Side-chain edits in a minibinder against chromosome 7 open reading frame 50

The target is the protein encoded by chromosome 7 open reading frame 50 in jawed vertebrates, or possibly one domain of it.

Target sequence: MKDVEDLTPEERRVLERKLKKEQKKEEKRFKRESALEEEEEEEPSKPSACELSLQYLKSWSKKRKDWKFQKTRQTWLLLHMYDRDKVPNNYFPILLDYLGGLKGSARDTTIKKAEALMKELDECETQEELELQKVSRIREVLQLLS

Starting binder, 72 residues: QRRARRRRIRELERRYRAAERRLGDPGFGESSEGSAEERALFAAYRNGSISDAEFEDQLEEIVEIYEPYLPN

The two are predicted to dock like this:
């Protein structure tokens, strides 16, 4: 039995708005240490490499007809994909889908770097929560590409 | 000032060429767009469409993304 489907359209919209606000608060708090991303609220004077790369990935995912391959944006994503502060959890599944098309030298280098990083993390005797989340991402990448 | 920037640009160009050589094929479908963008940047610099400062900034960004990703 699901209570959400019993709600009126008005109640559903209020609940959705409330959940969205709570999620937005969480994301804002979470990203305080990294560059602030407020494109929808303010005009940014100059977008960061992070903003450009996530926008590149989102455009690809939505099949926008103005999307084009950009080597610098792809390379940035490959470099930072294990860092939750730079590639948030809601973007990581999208990035995995994108990586499905990775071939050639970029694919080989990505596999080698993931294996080396996994070995370094396995040799560390103390692993913190952040490091364990990084390990989880590395495993997903290796399962996809290997 | 101008001389110092010129030296930084020459060094960034050396680093860029070394990194590009080691990166190899970008590996996503057709790779021509990334190469074309970088050629356009260099062409704009040579023909004066962008300033030395703009070129330095854009080239430095590329180098700082590519170098950490290079295979070891």
């Amino acid at each position: 039995m699901k209570d959400v489907e019993d709600l009126t359209p008005e109640e559903r919209r209020v609940l959705e708005r409330k959940l969205k606000k709570e999620q937005k608060k969480e994301e804002k708090r979470f990203k305080r240490e990294s560059a602030l991303e407020e494109e929808e609220e303010e005009e940014p004077s100059k977008p960061s490499a992070c903003e450009l790369s996530l926008q590149y990935l989102k455009s690809w995912s939505k099949k926008r007809k103005d999307w084009k391959f950009q080597k610098t944006r792809q390379t940035w994503l490959l470099l930072h994909m294990y860092d939750r502060d730079k590639v948030p959890n809601n973007y990581f599944p999208i990035l995995l889908d994108y990586l499905g098309g990775l071939k050639g030298s970029a694919r080989d280098t990505t596999i080698k770097k993931a294996e080396a990083l996994m070995k370094e993390l396995d040799e560390c005797e103390t692993q913190e929560e952040l490091e364990l989340q990084k390990v989880s991402r590395i495993r997903e990448v290796l399962q996809l590409l290997s | 000032q101008r001389r110092a920037r010129r030296r930084r640009i020459r060094e960034l160009e050396r680093r860029y060429r070394a990194a590009e050589r080691r990166l190899g094929d970008p590996g996503f479908g057709e790779s021509s767009e990334g190469s074309a963008e970088e050629r356009a940047l260099f062409a704009a610099y040579r023909n004066g469409s962008i300033s030395d400062a703009e070129f330095e900034d854009q080239l430095e960004e590329i180098v700082e993304i590519y170098e950490p990703y290079l295979p070891n």

The site is mostly helical. Target loop residues Phe69 and Gln70 lead into a helix bearing Lys71, Thr72, Thr75, Trp76, Leu78 and Leu79, and another target helix supplies Ser105, Ala106, Thr109, Thr110 and Lys113. Nothing here is measured; all structures and outcomes are computed predictions. Every edit is made to the binder, on the best design so far, called the current lead.

Trial 1. The Asn72Gln variant is predicted to bind about as well as the starting design. Position 72 is the binder's last residue, and neither the shorter amide nor the longer one makes a lasting contact with the target. The edit is not kept.

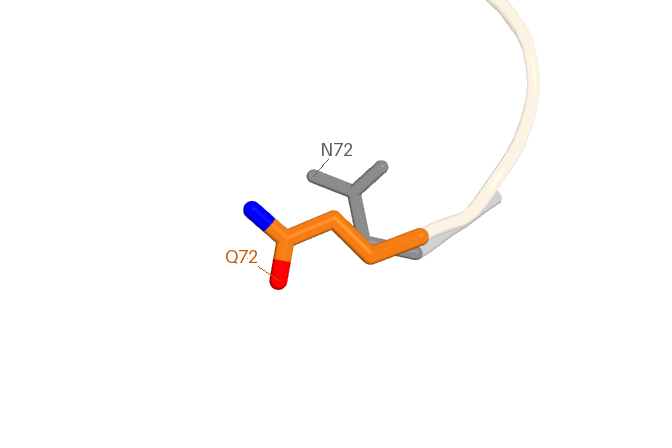
Asn72Gln, with the old side chain gray and the new one orange; target residues, blue in these close-ups, are too distant to appear here. Each close-up shows one of several predicted models, with close polar atoms joined by dashes; only those that persist from model to model count as bonds in the text.

Trial 2. In the Asp25Leu and Tyr66Trp variant, the predicted interaction is greatly weakened. In the current lead, Asp25 in helix 1 makes a backbone-to-backbone hydrogen bond with target Ala106, and Tyr66 in helix 3 rests against target Lys71, Thr72 and Thr75. The variant cannot be placed reliably on the target. The larger indole may fit poorly, but either edit could be responsible.

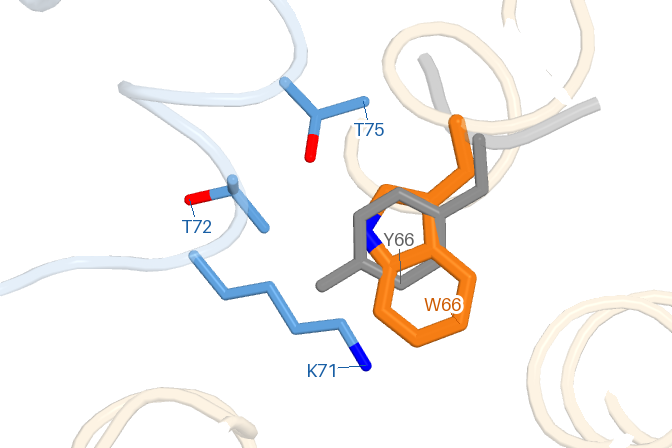
Tyr66Trp laid onto the earlier pose, beside target Lys71, Thr72 and Thr75.

Trial 3. Asp25Ser with Tyr69Ile is computed to be strongly unfavorable. Binder Tyr69, in helix 3, lies against target Thr75, Leu78, Thr109 and Lys113 and hydrogen bonds to target Thr110. Isoleucine has neither its reach nor its hydroxyl, which may be why no dependable binding mode emerges. The change at binder position 25 may contribute too.

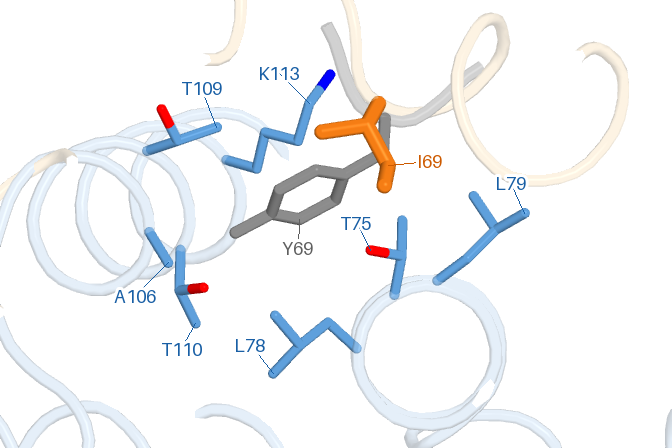
Tyr69Ile laid onto the earlier pose, among target residues including Thr75, Leu78, Thr110 and Lys113.

Trial 4. The predicted interface for Pro26Leu is far better than that of the current lead. Proline, in binder helix 1, touches target Phe69, and its backbone hydrogen bonds to target Gln74. With leucine the binder shifts, and residue 26 meets target Thr109 through both packing and a backbone hydrogen bond. Binder Phe28 leaves target Phe69 and Tyr98 for Leu78, Ala106 and Thr109, while binder Asp25 loses its bond to target Ala106. Replacing proline frees the backbone and restores an amide hydrogen, which plausibly lets this segment settle against the target helices. This variant becomes the current lead.

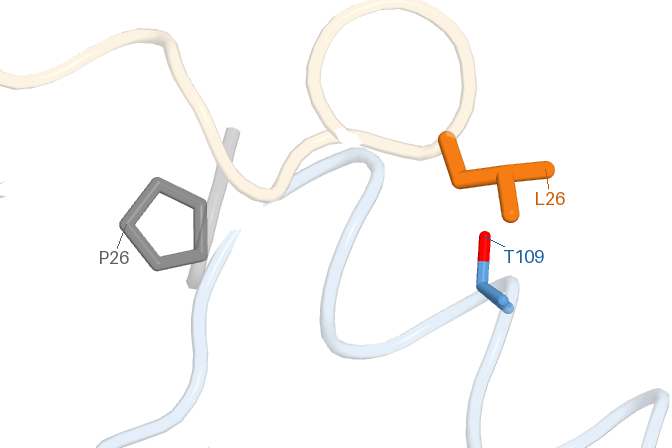
Pro26Leu beside target Thr109, with the old binder laid onto the new pose.

Trial 5. The Glu38Gln variant is expected to bind much worse. Glutamate, in binder helix 2, only grazes target Lys71 and Thr72. Glutamine hydrogen bonds to that threonine, and the backbone of binder Phe28 gains a bond to the lysine. These added contacts do not explain the decline; losing a negative charge near a lysine might.

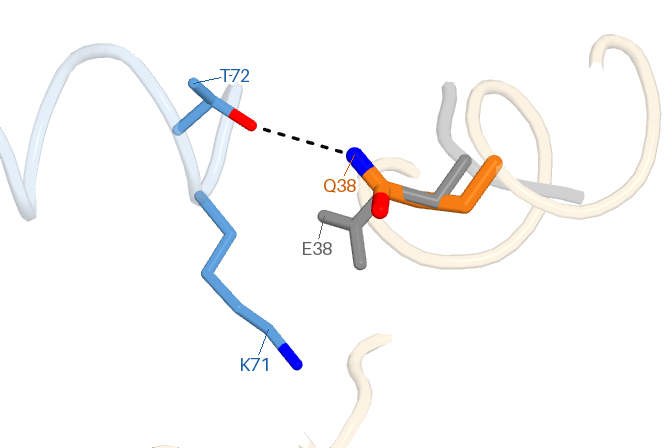
Glu38Gln beside target Lys71 and Thr72.

Trial 6. With Phe28Lys and Gly34Asn, the modelled interaction is much weaker. Phe28, in a binder loop, covers target Leu78, Ala106 and Thr109, whereas lysine finds no stable partner. Position 34, in binder helix 2, makes only glancing contacts before and after. The binder moves, and although its Tyr69 gains a hydrogen bond to target Thr110, it lets go of target Leu79, and binder Leu26 parts from target Thr109. Swapping a ring for a charge on a largely nonpolar patch is the likelier cause, though the edits are not separated.

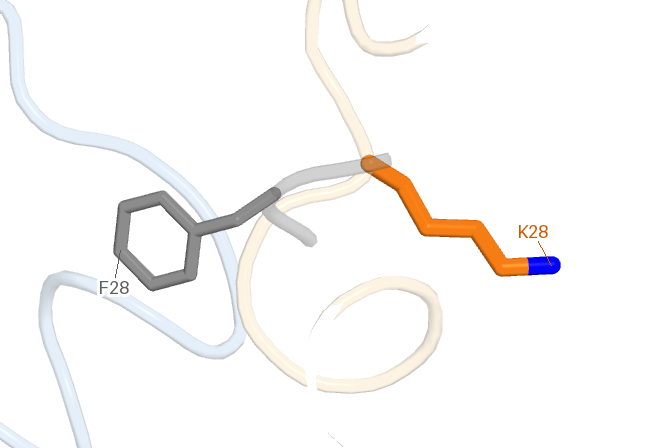
Phe28Lys, with the old binder laid onto the new pose and no target residue near enough to draw.

Trial 7. Pro71Ala with Asn72Gln is predicted to be favorable. Position 71, ending binder helix 3, holds no contact with either side chain, but Gln72 now hydrogen bonds to the backbone of target Leu79. Asn72Gln alone makes no difference on the starting design, so removing the proline, or the earlier change of pose, may bring the terminus within reach. Neither edit can take sole credit, and both join Pro26Leu in the current lead.

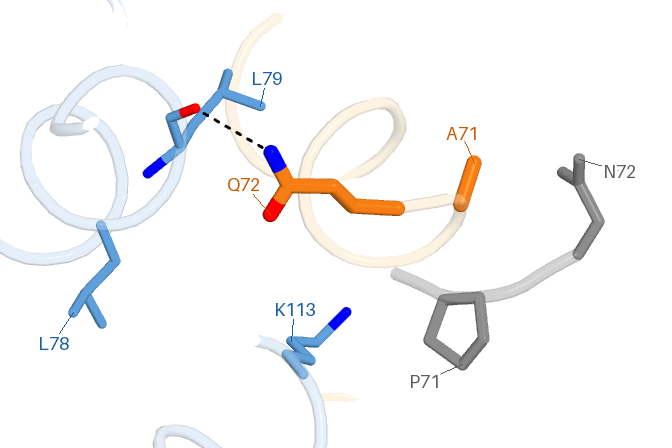
Pro71Ala and Asn72Gln near target Leu78, Leu79 and Lys113, with the old binder laid onto the new pose.

Trial 8. The computed interface for Glu30Lys with Leu70Phe is far worse than that of the current lead. Binder loop position 30 has no lasting contact in either form, and position 70 in helix 3 merely brushes target Lys113 in both. Yet the pose changes, and binder Gln72 loses its bond to target Leu79. The edited residues' contacts do not explain this; the charge reversal or the added bulk may act indirectly.

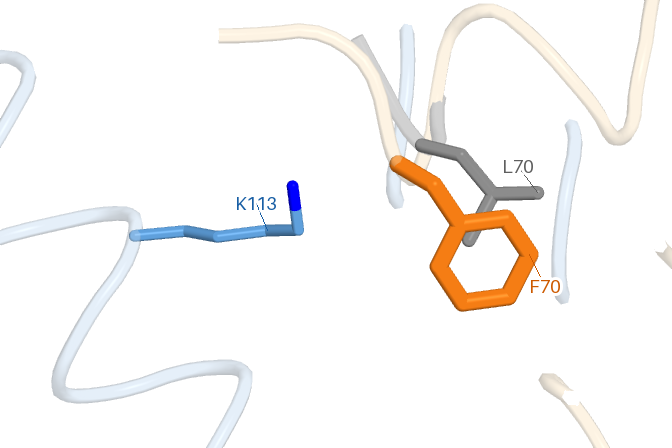
Leu70Phe beside target Lys113.

Trial 9. The Leu26Phe and Tyr66Phe variant is predicted to bind worse. Binder residue 26 trades target Thr109 for Phe69, Lys71, Thr75 and Ala106. As the pose shifts, binder Phe28 leaves its patch for target Trp67 and Phe69, and the backbone of binder Asp25 bonds to target Ser105. Binder Phe66 keeps the tyrosine's packing but cannot make its hydrogen bond to target Thr72. A ring at 26 may displace Phe28, although the two edits are not tested apart.

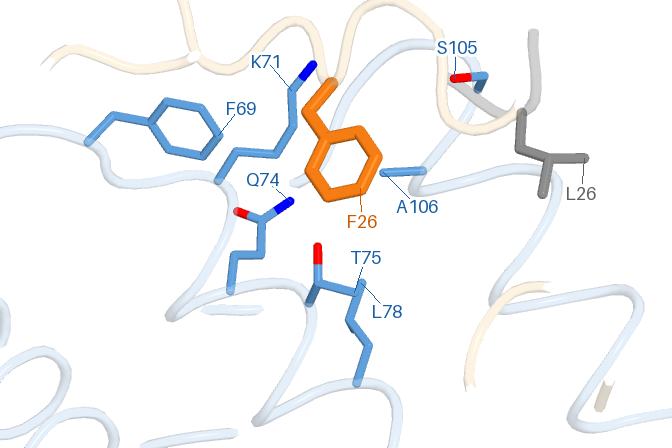
Leu26Phe among target residues including Phe69, Lys71, Thr75 and Ala106, with the old binder laid onto the new pose.

Trial 10. In the Gly34Trp variant, the predicted interaction is preserved. Glycine in binder helix 2 hardly reaches target Phe69 and Lys71, while tryptophan lies against both. Binder Glu38 gains a salt bridge to target Lys71, and target Thr72 gains contact with binder Ile62 but loses its hydrogen bond to binder Tyr66. More contact need not mean a better design, and the current lead stays.

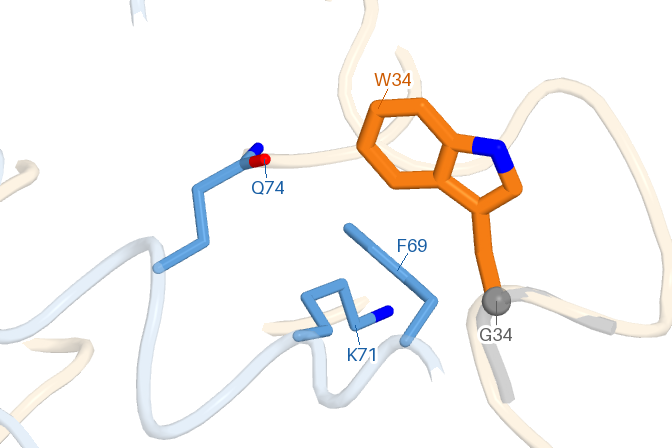
Gly34Trp beside target Phe69, Lys71 and Gln74, with the old binder laid onto the new pose.

Trial 11. Ile62His with Gln72Met has essentially no computed effect. In binder helix 3, histidine makes fuller contact with target Thr72 than isoleucine does, while binder Tyr66 loses its bond to that threonine. Methionine gives up glutamine's hydrogen bond but leans on target Leu79 and Lys113, bonding to the latter through its backbone. Gains and losses may cancel, and neither edit is kept.

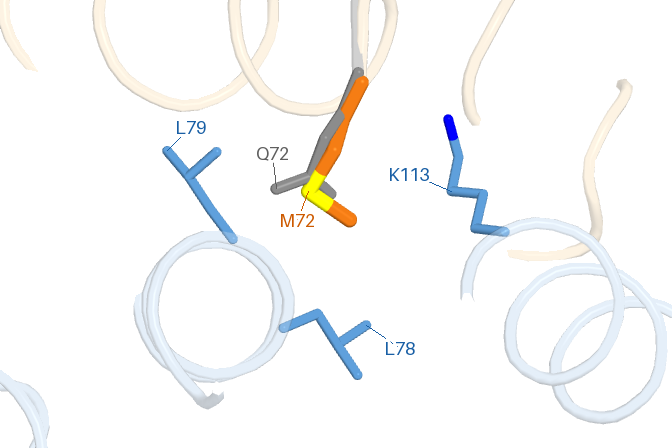
Gln72Met beside target Leu78, Leu79 and Lys113.

Trial 12. The predicted interface for Glu37Ala is about equal to that of the current lead. Glutamate in binder helix 2 touches and hydrogen bonds to target Gln70, and alanine does neither. That contact appears dispensable, perhaps because water satisfies these polar groups equally well. The current lead is unchanged.

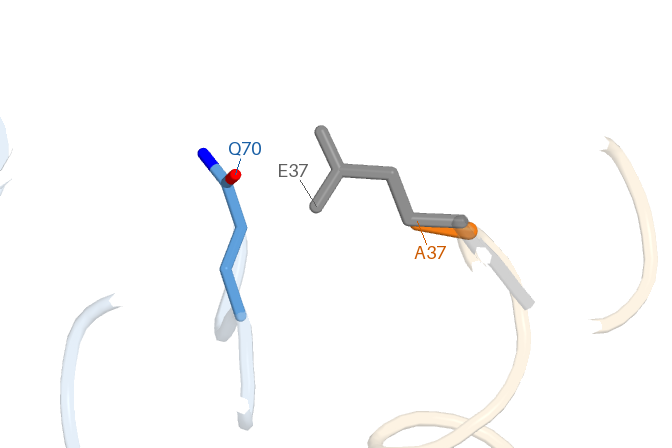
Glu37Ala beside target Gln70.

Trial 13. The Tyr66Asn variant is expected to bind far worse. The binder's tyrosine spans target Lys71, Thr72 and Thr75 and hydrogen bonds to Thr72; with asparagine, the binder has no well-defined position on the target. This single edit isolates position 66 and suggests that a small polar amide cannot replace the ring's broad packing surface.

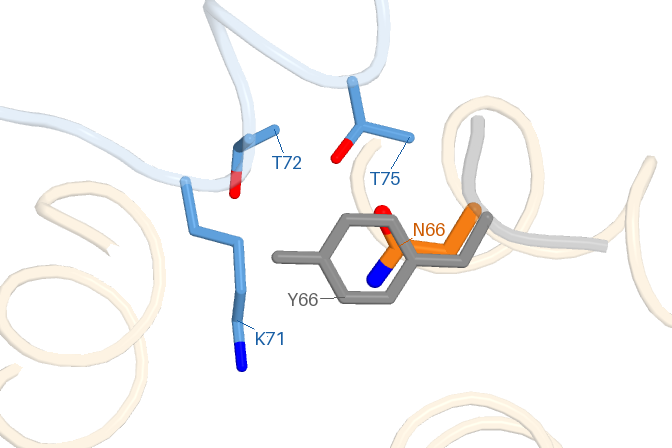
Tyr66Asn laid onto the earlier pose, beside target Lys71, Thr72 and Thr75.

Trial 14. In the Leu70Arg variant, the modelled interaction is weakened. Leucine skims target Lys113, and arginine holds no contact. Binder Ile62 gains packing against target Thr72, but binder Tyr66 and Gln72 lose their hydrogen bonds. Both bonds also vanish in trial 11 without net cost, so repulsion near the target lysine, or a disturbed end of helix 3, may matter more.

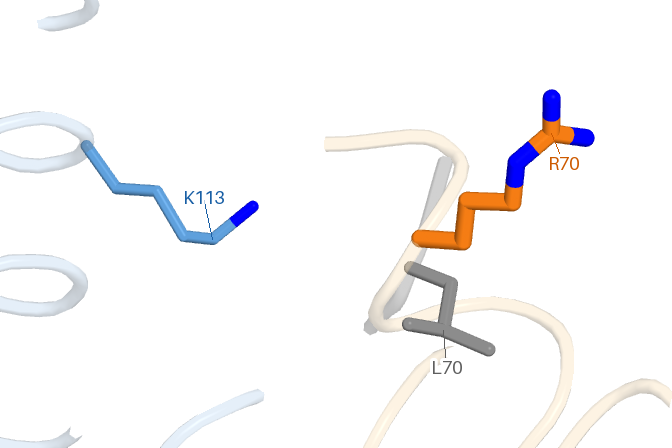
Leu70Arg beside target Lys113.

Trial 15. Glu33Val with Glu37His is predicted to be neutral. Both lie in binder helix 2. Valine loses a faint contact with target Phe69, histidine retains only a light touch on target Gln70, and binder Tyr66 gains a bond to the backbone of target Thr72. Unlike binder Glu38, these two glutamates seem replaceable. The edits are not carried forward.

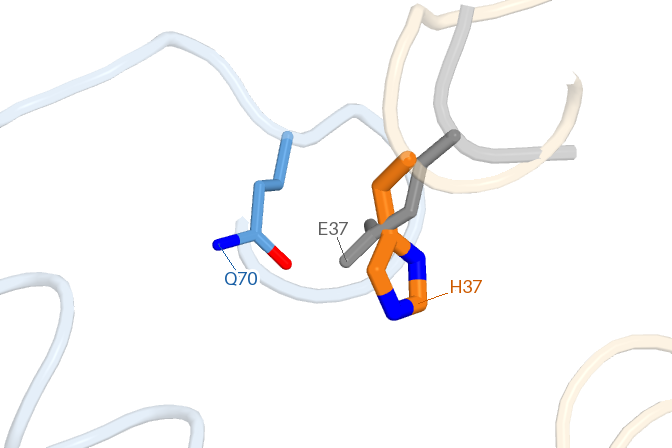
Glu37His beside target Gln70.

Trial 16. The computed interface for Gln72Ile roughly matches that of the current lead. Nonpolar contact with target Leu79 replaces the hydrogen bond to its backbone. Target Thr72 again gains binder Ile62 and loses its bond to binder Tyr66. The terminus apparently accepts either chemistry, and the current lead stands.

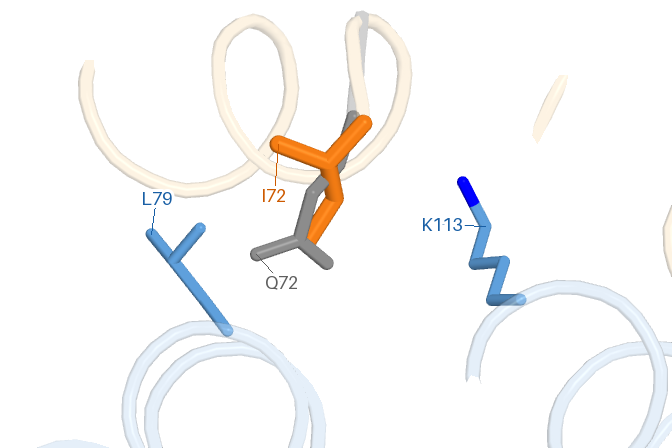
Gln72Ile beside target Leu79 and Lys113, with the old binder laid onto the new pose.

The best design overall comes from trial 7 and carries Pro26Leu, Pro71Ala and Asn72Gln. It is predicted to bind far better than the start, with a confidently modelled interface.

Final sequence: QRRARRRRIRELERRYRAAERRLGDLGFGESSEGSAEERALFAAYRNGSISDAEFEDQLEEIVEIYEPYLAQ

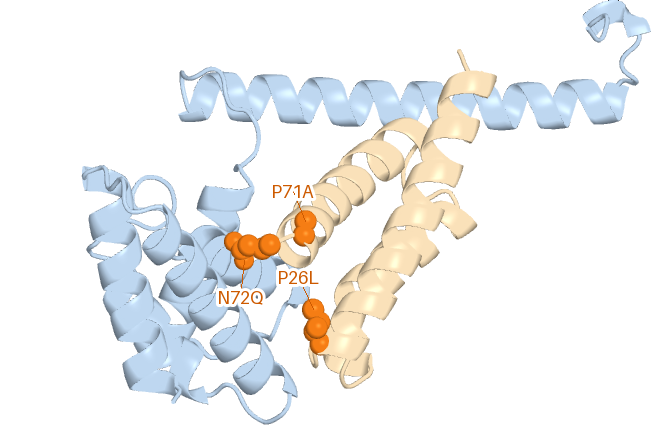
The whole final complex, with the target pale blue, the binder pale orange and side chains that differ from the start as orange spheres.

The predictions favor a binder with two packing regions. In one, binder Leu26 and Phe28 cover target Leu78, Ala106 and Thr109: leucine is much preferred to proline at 26, and a nonpolar ring appears to suit 28. In the other, binder Ile65, Tyr66, Pro68 and Tyr69 line the target helix from Lys71 to Leu79. The evidence for tyrosine is clearest at 66, where its ring seems to matter more than its hydrogen bond; at 69 it rests on a paired edit.

Around this core, the predictions favor negative charge near target Lys71. In the final design binder Glu20 forms a salt bridge with it, and binder Glu38, which fares poorly as glutamine, bonds to neighboring target Thr72. Alanine at binder position 71 with glutamine at 72 is also favored, though 72 tolerates nonpolar side chains, and 33, 34, 37 and 62 accept the replacements tried. The choices to avoid in the binder are proline at 26, a neutral amide at 38, a small polar residue at 66, arginine at 70 and, less certainly, lysine at 28 or a ring at 26.